Researcher: Which surface does this minibinder cover? The target is a DUF1871 family protein from Acidobacteriota.

Target sequence: MMDKGESRQIRVQIRHVLLDVWDPIGVKDVPNAQDEYDSYIGRVYELLMGNSPDRELAEYLFAVVRDDMGLDGAKISDMNATVKALREIQIIPVDSN

Starting binder sequence: QKSLVERFDSRAKSKLARYSSVFSEEFLERLRRRATKIFAASGLMTKEELDEALEEAVEESAEETDLPSSKKKRALKILKYFFRRAIRRLRRLQ

Co-folded model of the target and the binder:
């Protein structure tokens, strides 16, 4: 079971990937909108920690762009860079050492 | 007791103001007022009519405030996202 500190660190890294790599709305350079994608972090975390296939993660992100954001120009393959970046997230243990 | 239109307007004021580092306050204010009028009429609109109305709101607000053409597409994405979330949230209150 992941402790709260490790879960928080992973969620912070997910936020950064969603802002820096995904960013379908274009808010990465807006200081007061850095939480814009926070509602999607929980599901991404579940998919990553549940060892879901890359396709399932890409399908989720694509569905958000089409259904929540209403952006019709996206392709599911546009999510591949974001999925790769999410898989590269390093778990940094919360350790007093 | 606030109406749905008043609740939409209040939410729009709060959420759009977050983009003042990218868009002028006058642009955001004009966009908010147009978006609220669109919301009030939206129950009788098709998706195509709504999309056209939102695009027109961005174009007219941009013209009135000399918004650079390069920012119009981002403004439309933000407006569409805000509008869709706002409708879903406010319709759950019924």
């Amino acid at each position: 079971m992941m402790d709260k500190g490790e879960s928080r660190q992973i969620r912070v890294q997910i936020r950064h990937v969603l802002l820096d790599v995904w960013d379908p709305i274009g808010v990465k350079d807006v200081p007061n909108a850095q939480d814009e994608y926070d509602s999607y972090i929980g599901r991404v975390y579940e998919l990553l920690m549940g060892n879901s296939p890359d396709r399932e993660l890409a399908e989720y992100l694509f569905a958000v762009v089409r259904d929540d954001m209403g952006l019709d120009g996206a392709k599911i393959s546009d999510m591949n860079a974001t999925v790769k970046a999410l898989r590269e997230i390093q778990i940094i243990p919360v350790d007093s050492n | 007791q606030k109406s749905l239109v008043e609740r939409f307007d209040s939410r729009a004021k709060s959420k759009l103001a977050r983009y003042s580092s990218v868009f002028s306050e006058e642009f955001l204010e004009r966009l908010r007022r147009r978006a609220t009028k669109i919301f009030a009429a939206s129950g009788l609109m098709t998706k195509e009519e709504l999309d056209e109305a939102l695009e027109e709101a961005v174009e007219e607000s941009a013209e009135e405030t000399d918004l650079p053409s390069s920012k119009k597409k981002r403004a439309l994405k933000i407006l569409k996202y805000f509008f869709r979330r706002a409708i879903r949230r406010l319709r759950r209150l019924q």

Modeller: It covers an acidic patch of loops and helices. Binder helix 1 lies by target Val27, Val30, Asp35 and Glu36, and helix 4 reaches from target Ile25 to Asp68 and Met69. All structures and binding changes here are computed, with no laboratory measurement.

Researcher: Each design is compared with its parent, the best so far. What comes of changing binder arginine 11 to alanine and tyrosine 19 to phenylalanine?

Modeller: Arg11 has no steady contact; Tyr19 rests against target Val27, Val30 and Ala33 and hydrogen-bonds to Glu36. Predicted binding is reduced. Phenylalanine keeps the packing but lacks the bonding hydroxyl, a plausible cause, though neither substitution is isolated.

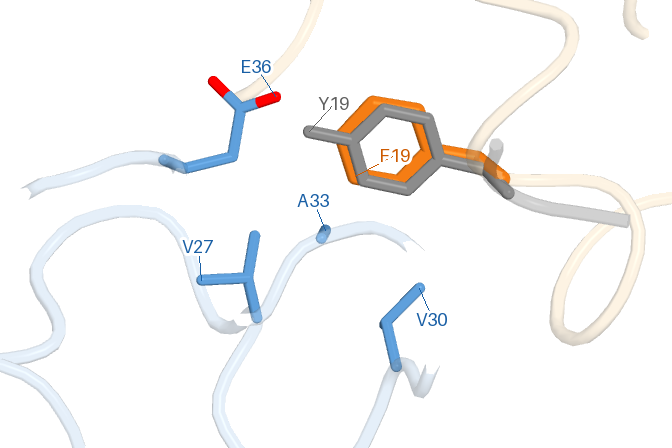
Tyrosine 19 to phenylalanine, old side chain gray and new orange, with target Val27, Val30, Ala33 and Glu36 in blue. The close-ups each come from a single predicted structure, whose polar contacts are dashed; the text counts only contacts that most of the models share.

Researcher: And arginine 18 to glutamate with arginine 88 to histidine?

Modeller: Arg18 contacts target Asn32 and forms salt bridges with Asp35 and Glu36; Arg88 pairs with target Asp68. Computed binding goes down sharply. Those bridges vanish and the binder shifts, probably because this acidic surface favors positive partners.

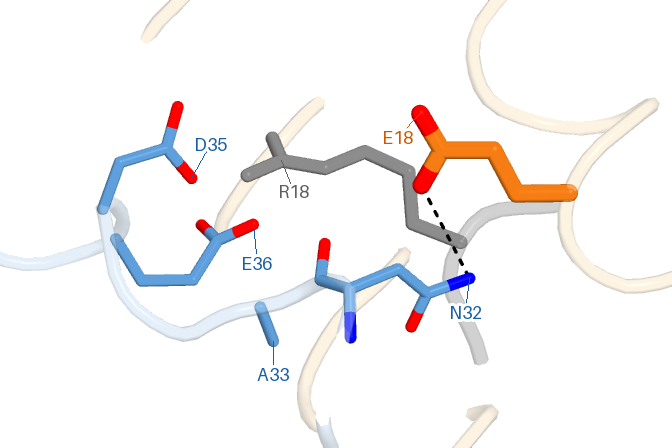
Arginine 18 to glutamate, near target Asn32, Asp35 and Glu36.

Researcher: What about aspartate 9 to glutamate and arginine 85 to serine?

Modeller: Asp9 has no steady partner, while Arg85 hydrogen-bonds to target Ser39. Predicted binding is improved, and this becomes the parent. Neither new residue holds a contact, and binder Arg88 trades its salt bridge for packing against target Asp68. The contacts leave the gain unexplained.

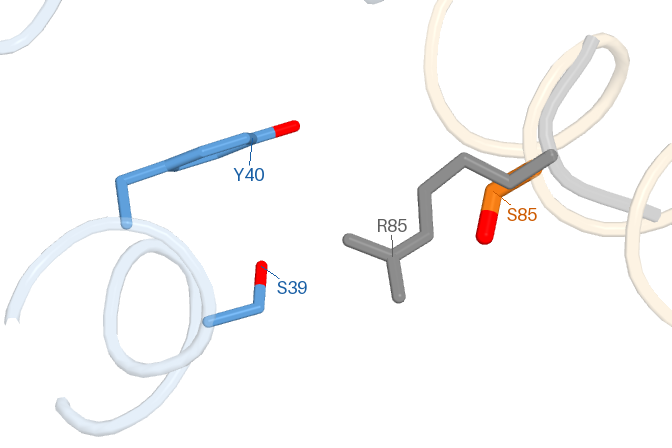
Arginine 85 to serine, near target Ser39 and Tyr40.

Researcher: Serine 21 to tryptophan with arginine 74 to glycine?

Modeller: Ser21 grazes target Asp29, Val30 and Pro31; Arg74 bonds to the target's Gly26 backbone and pairs with Asp29. This is expected to be a much weaker binder, with no reliable placement. Tryptophan may crowd the loop, or glycine may loosen helix 4.

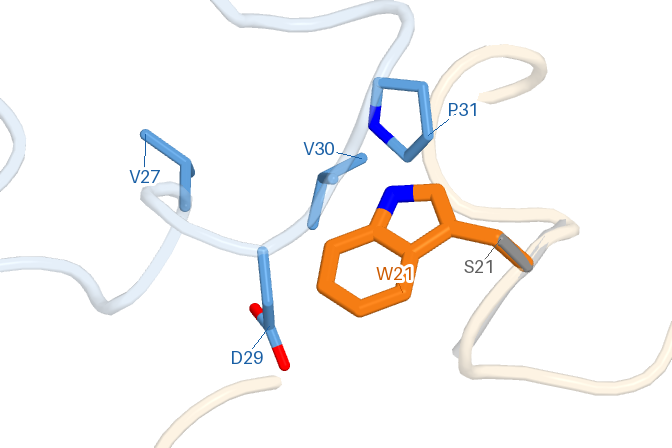
Serine 21 to tryptophan, laid onto the parent's pose, near target Asp29, Val30 and Pro31.

Researcher: How about tyrosine 19 to isoleucine and arginine 74 to lysine?

Modeller: Tyr19 covers target Val27, Val30 and Ala33, and Arg74 holds target Gly26 and Asp29. Computed binding goes down steeply, and the docking becomes uncertain. Isoleucine may fit poorly where a flat ring lay, although lysine could also contribute.

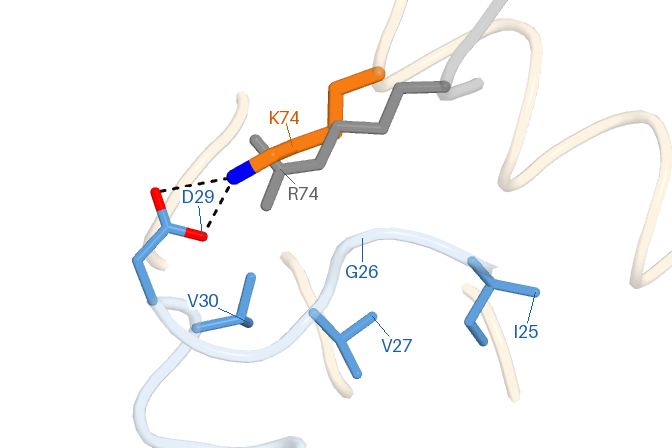
Arginine 74 to lysine, near target Ile25, Gly26 and Asp29.

Researcher: Lysine 77 to alanine with arginine 84 to lysine?

Modeller: Lys77 lies against target Ile25 and Leu71; Arg84 touches target Met69 and Gly70 and bonds to the Asp67 backbone. The pair is predicted to diminish binding greatly. No dependable complex emerges, perhaps because alanine cannot replace lysine's long nonpolar stem.

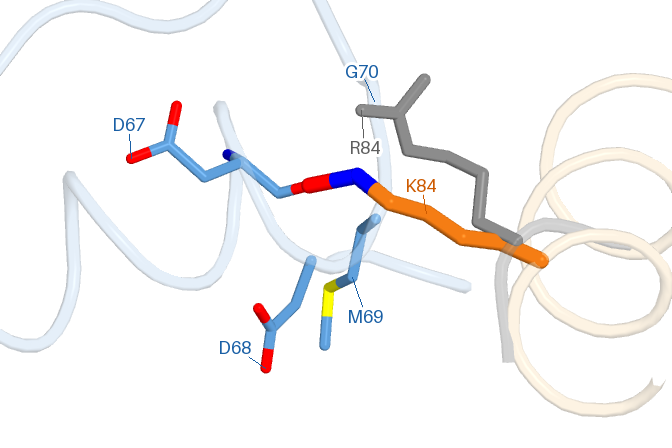
Arginine 84 to lysine, near target Asp67, Met69 and Gly70.

Researcher: What happens with arginine 84 to glutamine and arginine 88 to lysine?

Modeller: Arg84 has those same contacts, and Arg88 rests on target Asp68, bonding to its backbone. Predicted binding is reduced. Gln84 keeps the bond to target Asp67 but loses the packing, and Lys88 only brushes Asp68. Both may lack arginine's reach.

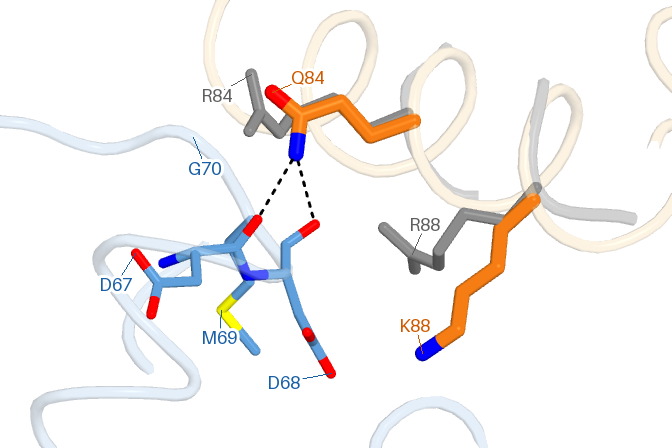
Arginine 84 to glutamine and arginine 88 to lysine, near target Asp67 through Gly70.

Researcher: And aspartate 51 to glycine with arginine 88 to lysine?

Modeller: Asp51 sits near the similarly negative target Asp72, and Arg88 holds target Asp68. Computed binding goes down. Gly51 has no steady contact and Lys88 again scarcely reaches its partner. That loss, or glycine's flexibility in helix 3, may outweigh any relief from repulsion.

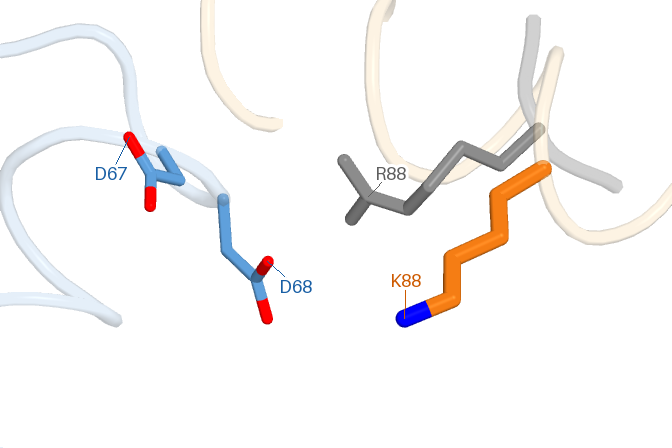
Arginine 88 to lysine, near target Asp67 and Asp68.

Researcher: Lysine 77 to valine and lysine 80 to serine?

Modeller: Lys77 touches target Ile25 and Leu71, while Lys80 skims target Met69, Gly70 and Leu71. Predicted binding is greatly reduced. Valine keeps both partners, Ser80 grazes only Met69, and binder Arg84 loses its packing there. These modest changes explain little; removing two positive charges may matter more.

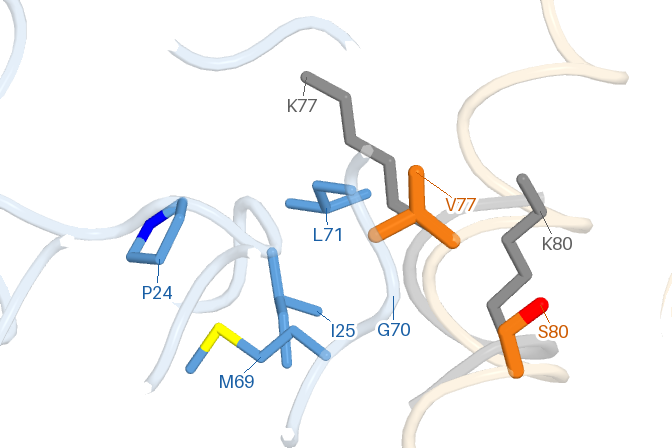
Lysine 77 to valine and lysine 80 to serine, near target Ile25, Met69 and Leu71.

Researcher: What about arginine 18 to lysine and tyrosine 81 to phenylalanine?

Modeller: Arg18 engages target Asn32, Asp35 and Glu36. Tyr81 nestles among target Ile25, Glu36, Tyr40, Asp68 and Met69, hydrogen-bonding to Tyr40. Computed binding goes up, giving a new parent. Lys18 keeps both salt bridges and adds target Ala33. Phe81 loses the hydrogen bond and the Asp68 contact, while binder Arg88 regains its bridge to that aspartate. The site may suit a nonpolar ring, but either substitution could be responsible.

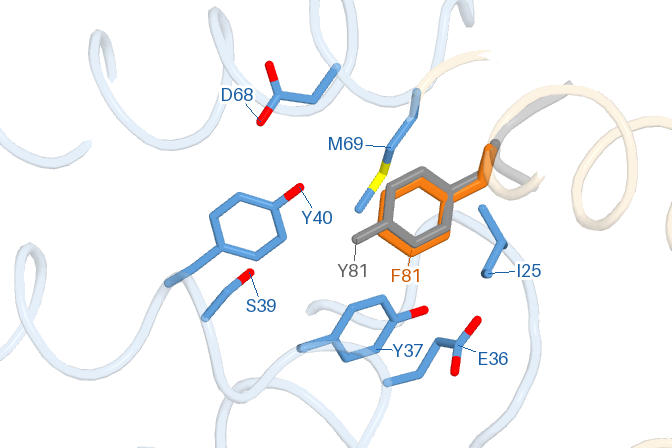
Tyrosine 81 to phenylalanine, near target Ile25, Glu36, Tyr40 and Met69.

Researcher: Lysine 80 to glutamate with arginine 88 to histidine?

Modeller: Lys80 lightly touches target Met69 through Leu71, and Arg88 pairs with target Asp68. A far weaker binder is expected, and its position cannot be trusted. Losing two positive charges while adding a negative one probably suits this acidic region badly.

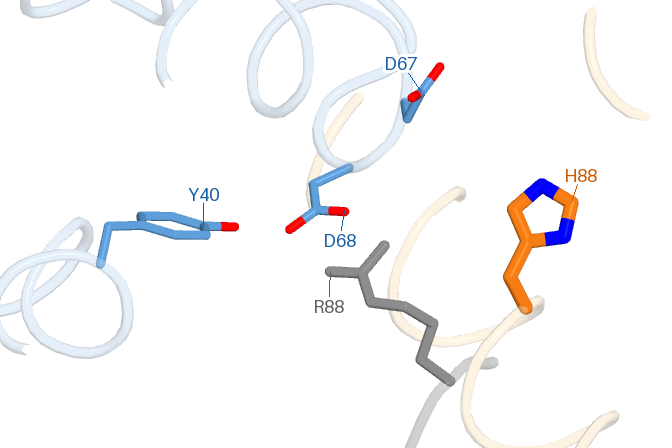
Arginine 88 to histidine, laid onto the parent's pose, near target Tyr40, Asp67 and Asp68.

Researcher: How about lysine 18 to proline and serine 21 to glycine?

Modeller: Lys18 touches target Asn32 and Ala33 and bridges to Asp35 and Glu36; Ser21 brushes target Val30 and Pro31. Computed binding goes down a long way. Proline keeps the packing without the bridges, and glycine makes no steady contact. Both may also destabilize helix 1.

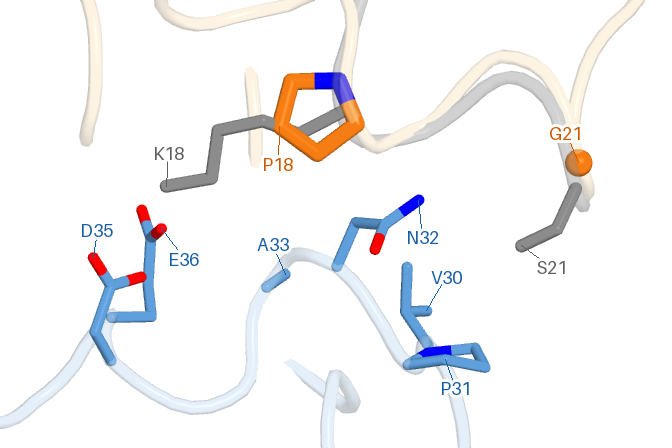
Lysine 18 to proline and serine 21 to glycine, near target Val30, Asn32, Asp35 and Glu36.

Researcher: Arginine 74 to isoleucine and lysine 77 to tyrosine?

Modeller: Arg74 holds target Gly26 and Asp29, and Lys77 lies along target Ile25 and Leu71. These are predicted to diminish binding severely, leaving no credible arrangement. A bulky, uncharged ring may not fit at 77, though isoleucine's share is unknown.

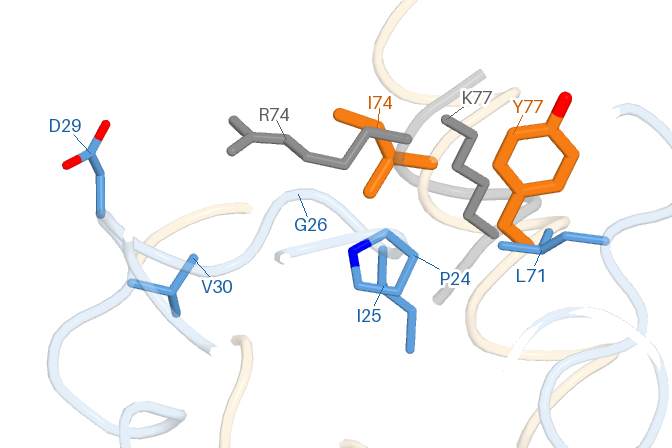
Arginine 74 to isoleucine and lysine 77 to tyrosine, near target Ile25, Gly26, Asp29 and Leu71.

Researcher: And phenylalanine 81 to tryptophan with arginine 88 to lysine?

Modeller: Phe81 sits among target Ile25, Glu36, Tyr40 and Met69; Arg88 pairs with target Asp68. Predicted binding is essentially unchanged, so the parent stays. Tryptophan adds target Tyr37 and a hydrogen bond to Tyr40, and lysine keeps the bridge. The larger ring seems tolerated, although opposing effects could be cancelling.

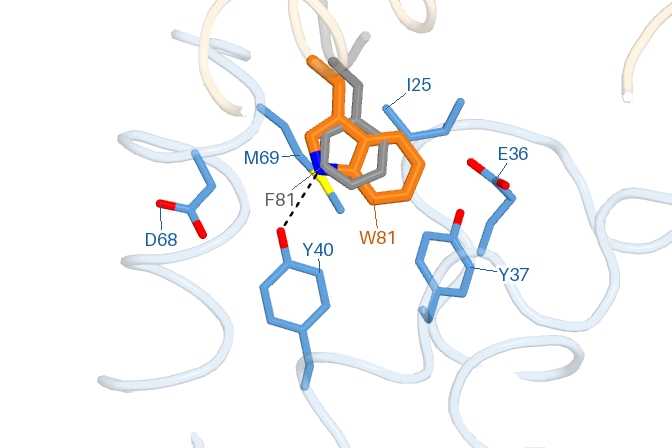
Phenylalanine 81 to tryptophan, near target Ile25, Tyr37, Tyr40 and Met69.

Researcher: What happens with arginine 74 to leucine and isoleucine 78 to valine?

Modeller: Arg74 has its polar links to target Gly26 and Asp29, and Ile78 rests on target Ile25. The pair is predicted to boost binding and is carried forward. Leu74 gives up those links to lie against Ile25 and Gly26, while Val78 only grazes Ile25. Nonpolar packing may compensate, but the earlier design with isoleucine at 74 suggests that shape or the neighboring residues also matter.

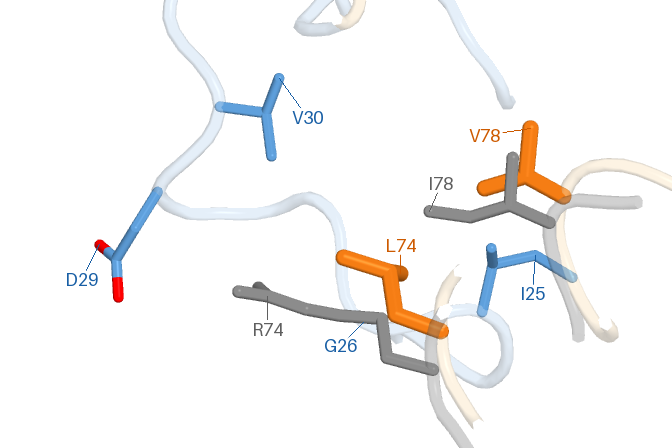
Arginine 74 to leucine and isoleucine 78 to valine, near target Ile25, Gly26 and Asp29.

Researcher: Valine 5 to threonine with serine 20 to aspartate?

Modeller: Neither original residue steadily touches the target. Computed binding stays about level, and the parent is retained. Asp20 just brushes target Asn32, so both positions appear peripheral.

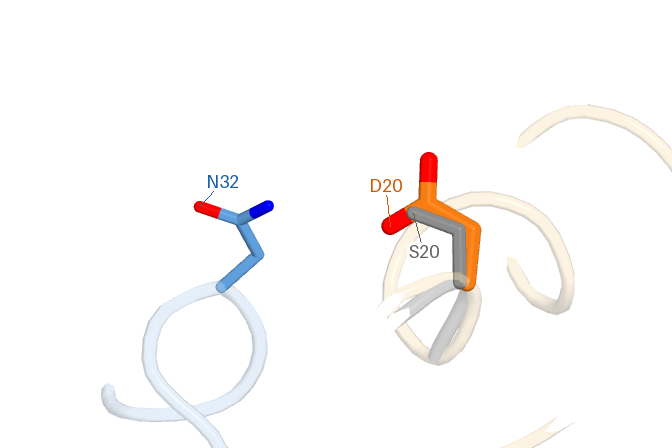
Serine 20 to aspartate, near target Asn32.

Researcher: What about lysine 15 to isoleucine and arginine 88 to glutamate?

Modeller: Lys15 forms a salt bridge with target Glu36, as Arg88 does with target Asp68. Predicted binding is sharply reduced. Neither replacement holds a contact, although binder Lys18 picks up Glu36. Lost charge pairing is the likely cause, perhaps with repulsion from the new glutamate.

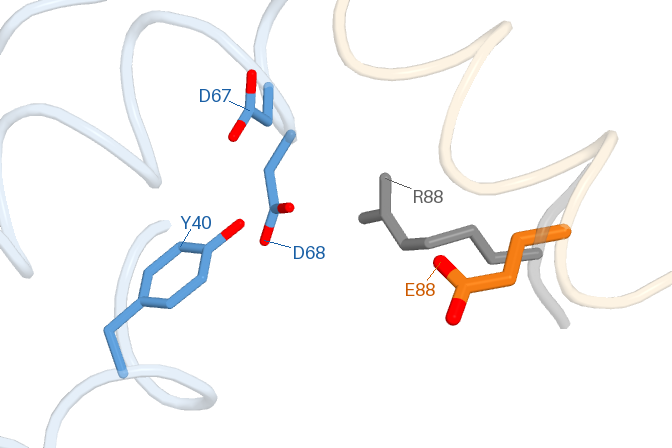
Arginine 88 to glutamate, near target Tyr40, Asp67 and Asp68.

Researcher: And serine 20 to aspartate with phenylalanine 82 to alanine?

Modeller: Neither Ser20 nor Phe82 has a steady target partner. Predicted binding is about the same, and neither substitution is kept. Asp20 grazes target Asn32, Ala82 stays clear, and binder Lys18 regains target Ala33 and Glu36. The ring at 82 seems unnecessary for the interface.

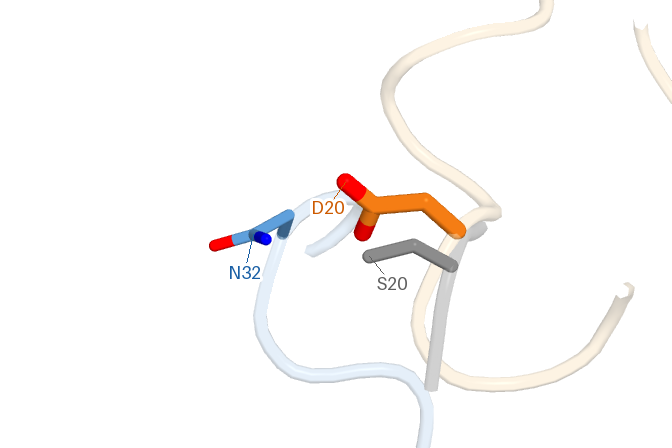
Serine 20 to aspartate, beside target Asn32.

Researcher: Which design comes out best overall?

Modeller: The one carrying Glu9, Lys18, Leu74, Val78, Phe81 and Ser85. It is expected to be a much stronger binder than the start, and its interface is confidently predicted.

Final binder sequence: QKSLVERFESRAKSKLAKYSSVFSEEFLERLRRRATKIFAASGLMTKEELDEALEEAVEESAEETDLPSSKKKLALKVLKFFFRSAIRRLRRLQ

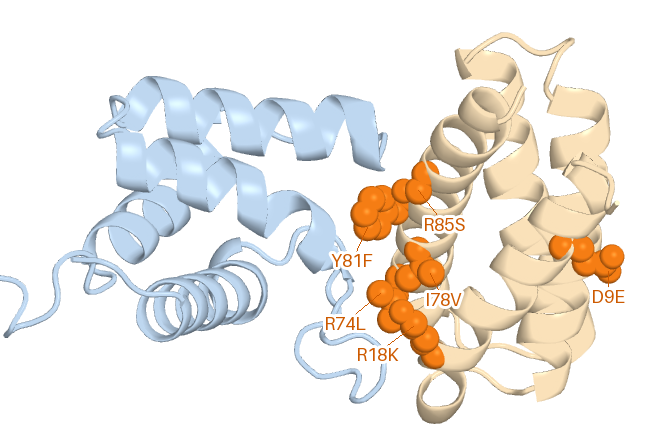
The whole final complex, target pale blue and binder pale orange, with side chains that differ from the start as orange spheres.

Researcher: So what does this target want from a binder?

Modeller: The predictions favor a nonpolar center edged with positive charge, though paired substitutions make each position's role an inference. At the center, they favor an aromatic ring at binder position 81 against target Ile25, Tyr40 and Met69, and tyrosine at 19 across target Val27 and Val30, reaching Glu36. Leucine at 74, together with valine at 78, suits the target's Ile25 loop, as does lysine's long stem at 77.

Around the edge, they favor positive side chains at binder positions 15 and 18 for target Glu36 and Asp35, lysine at 80, and arginines at 84 and 88 along target Asp67 to Gly70. They disfavor removing or reversing those charges, and putting proline or glycine into the contacting helices.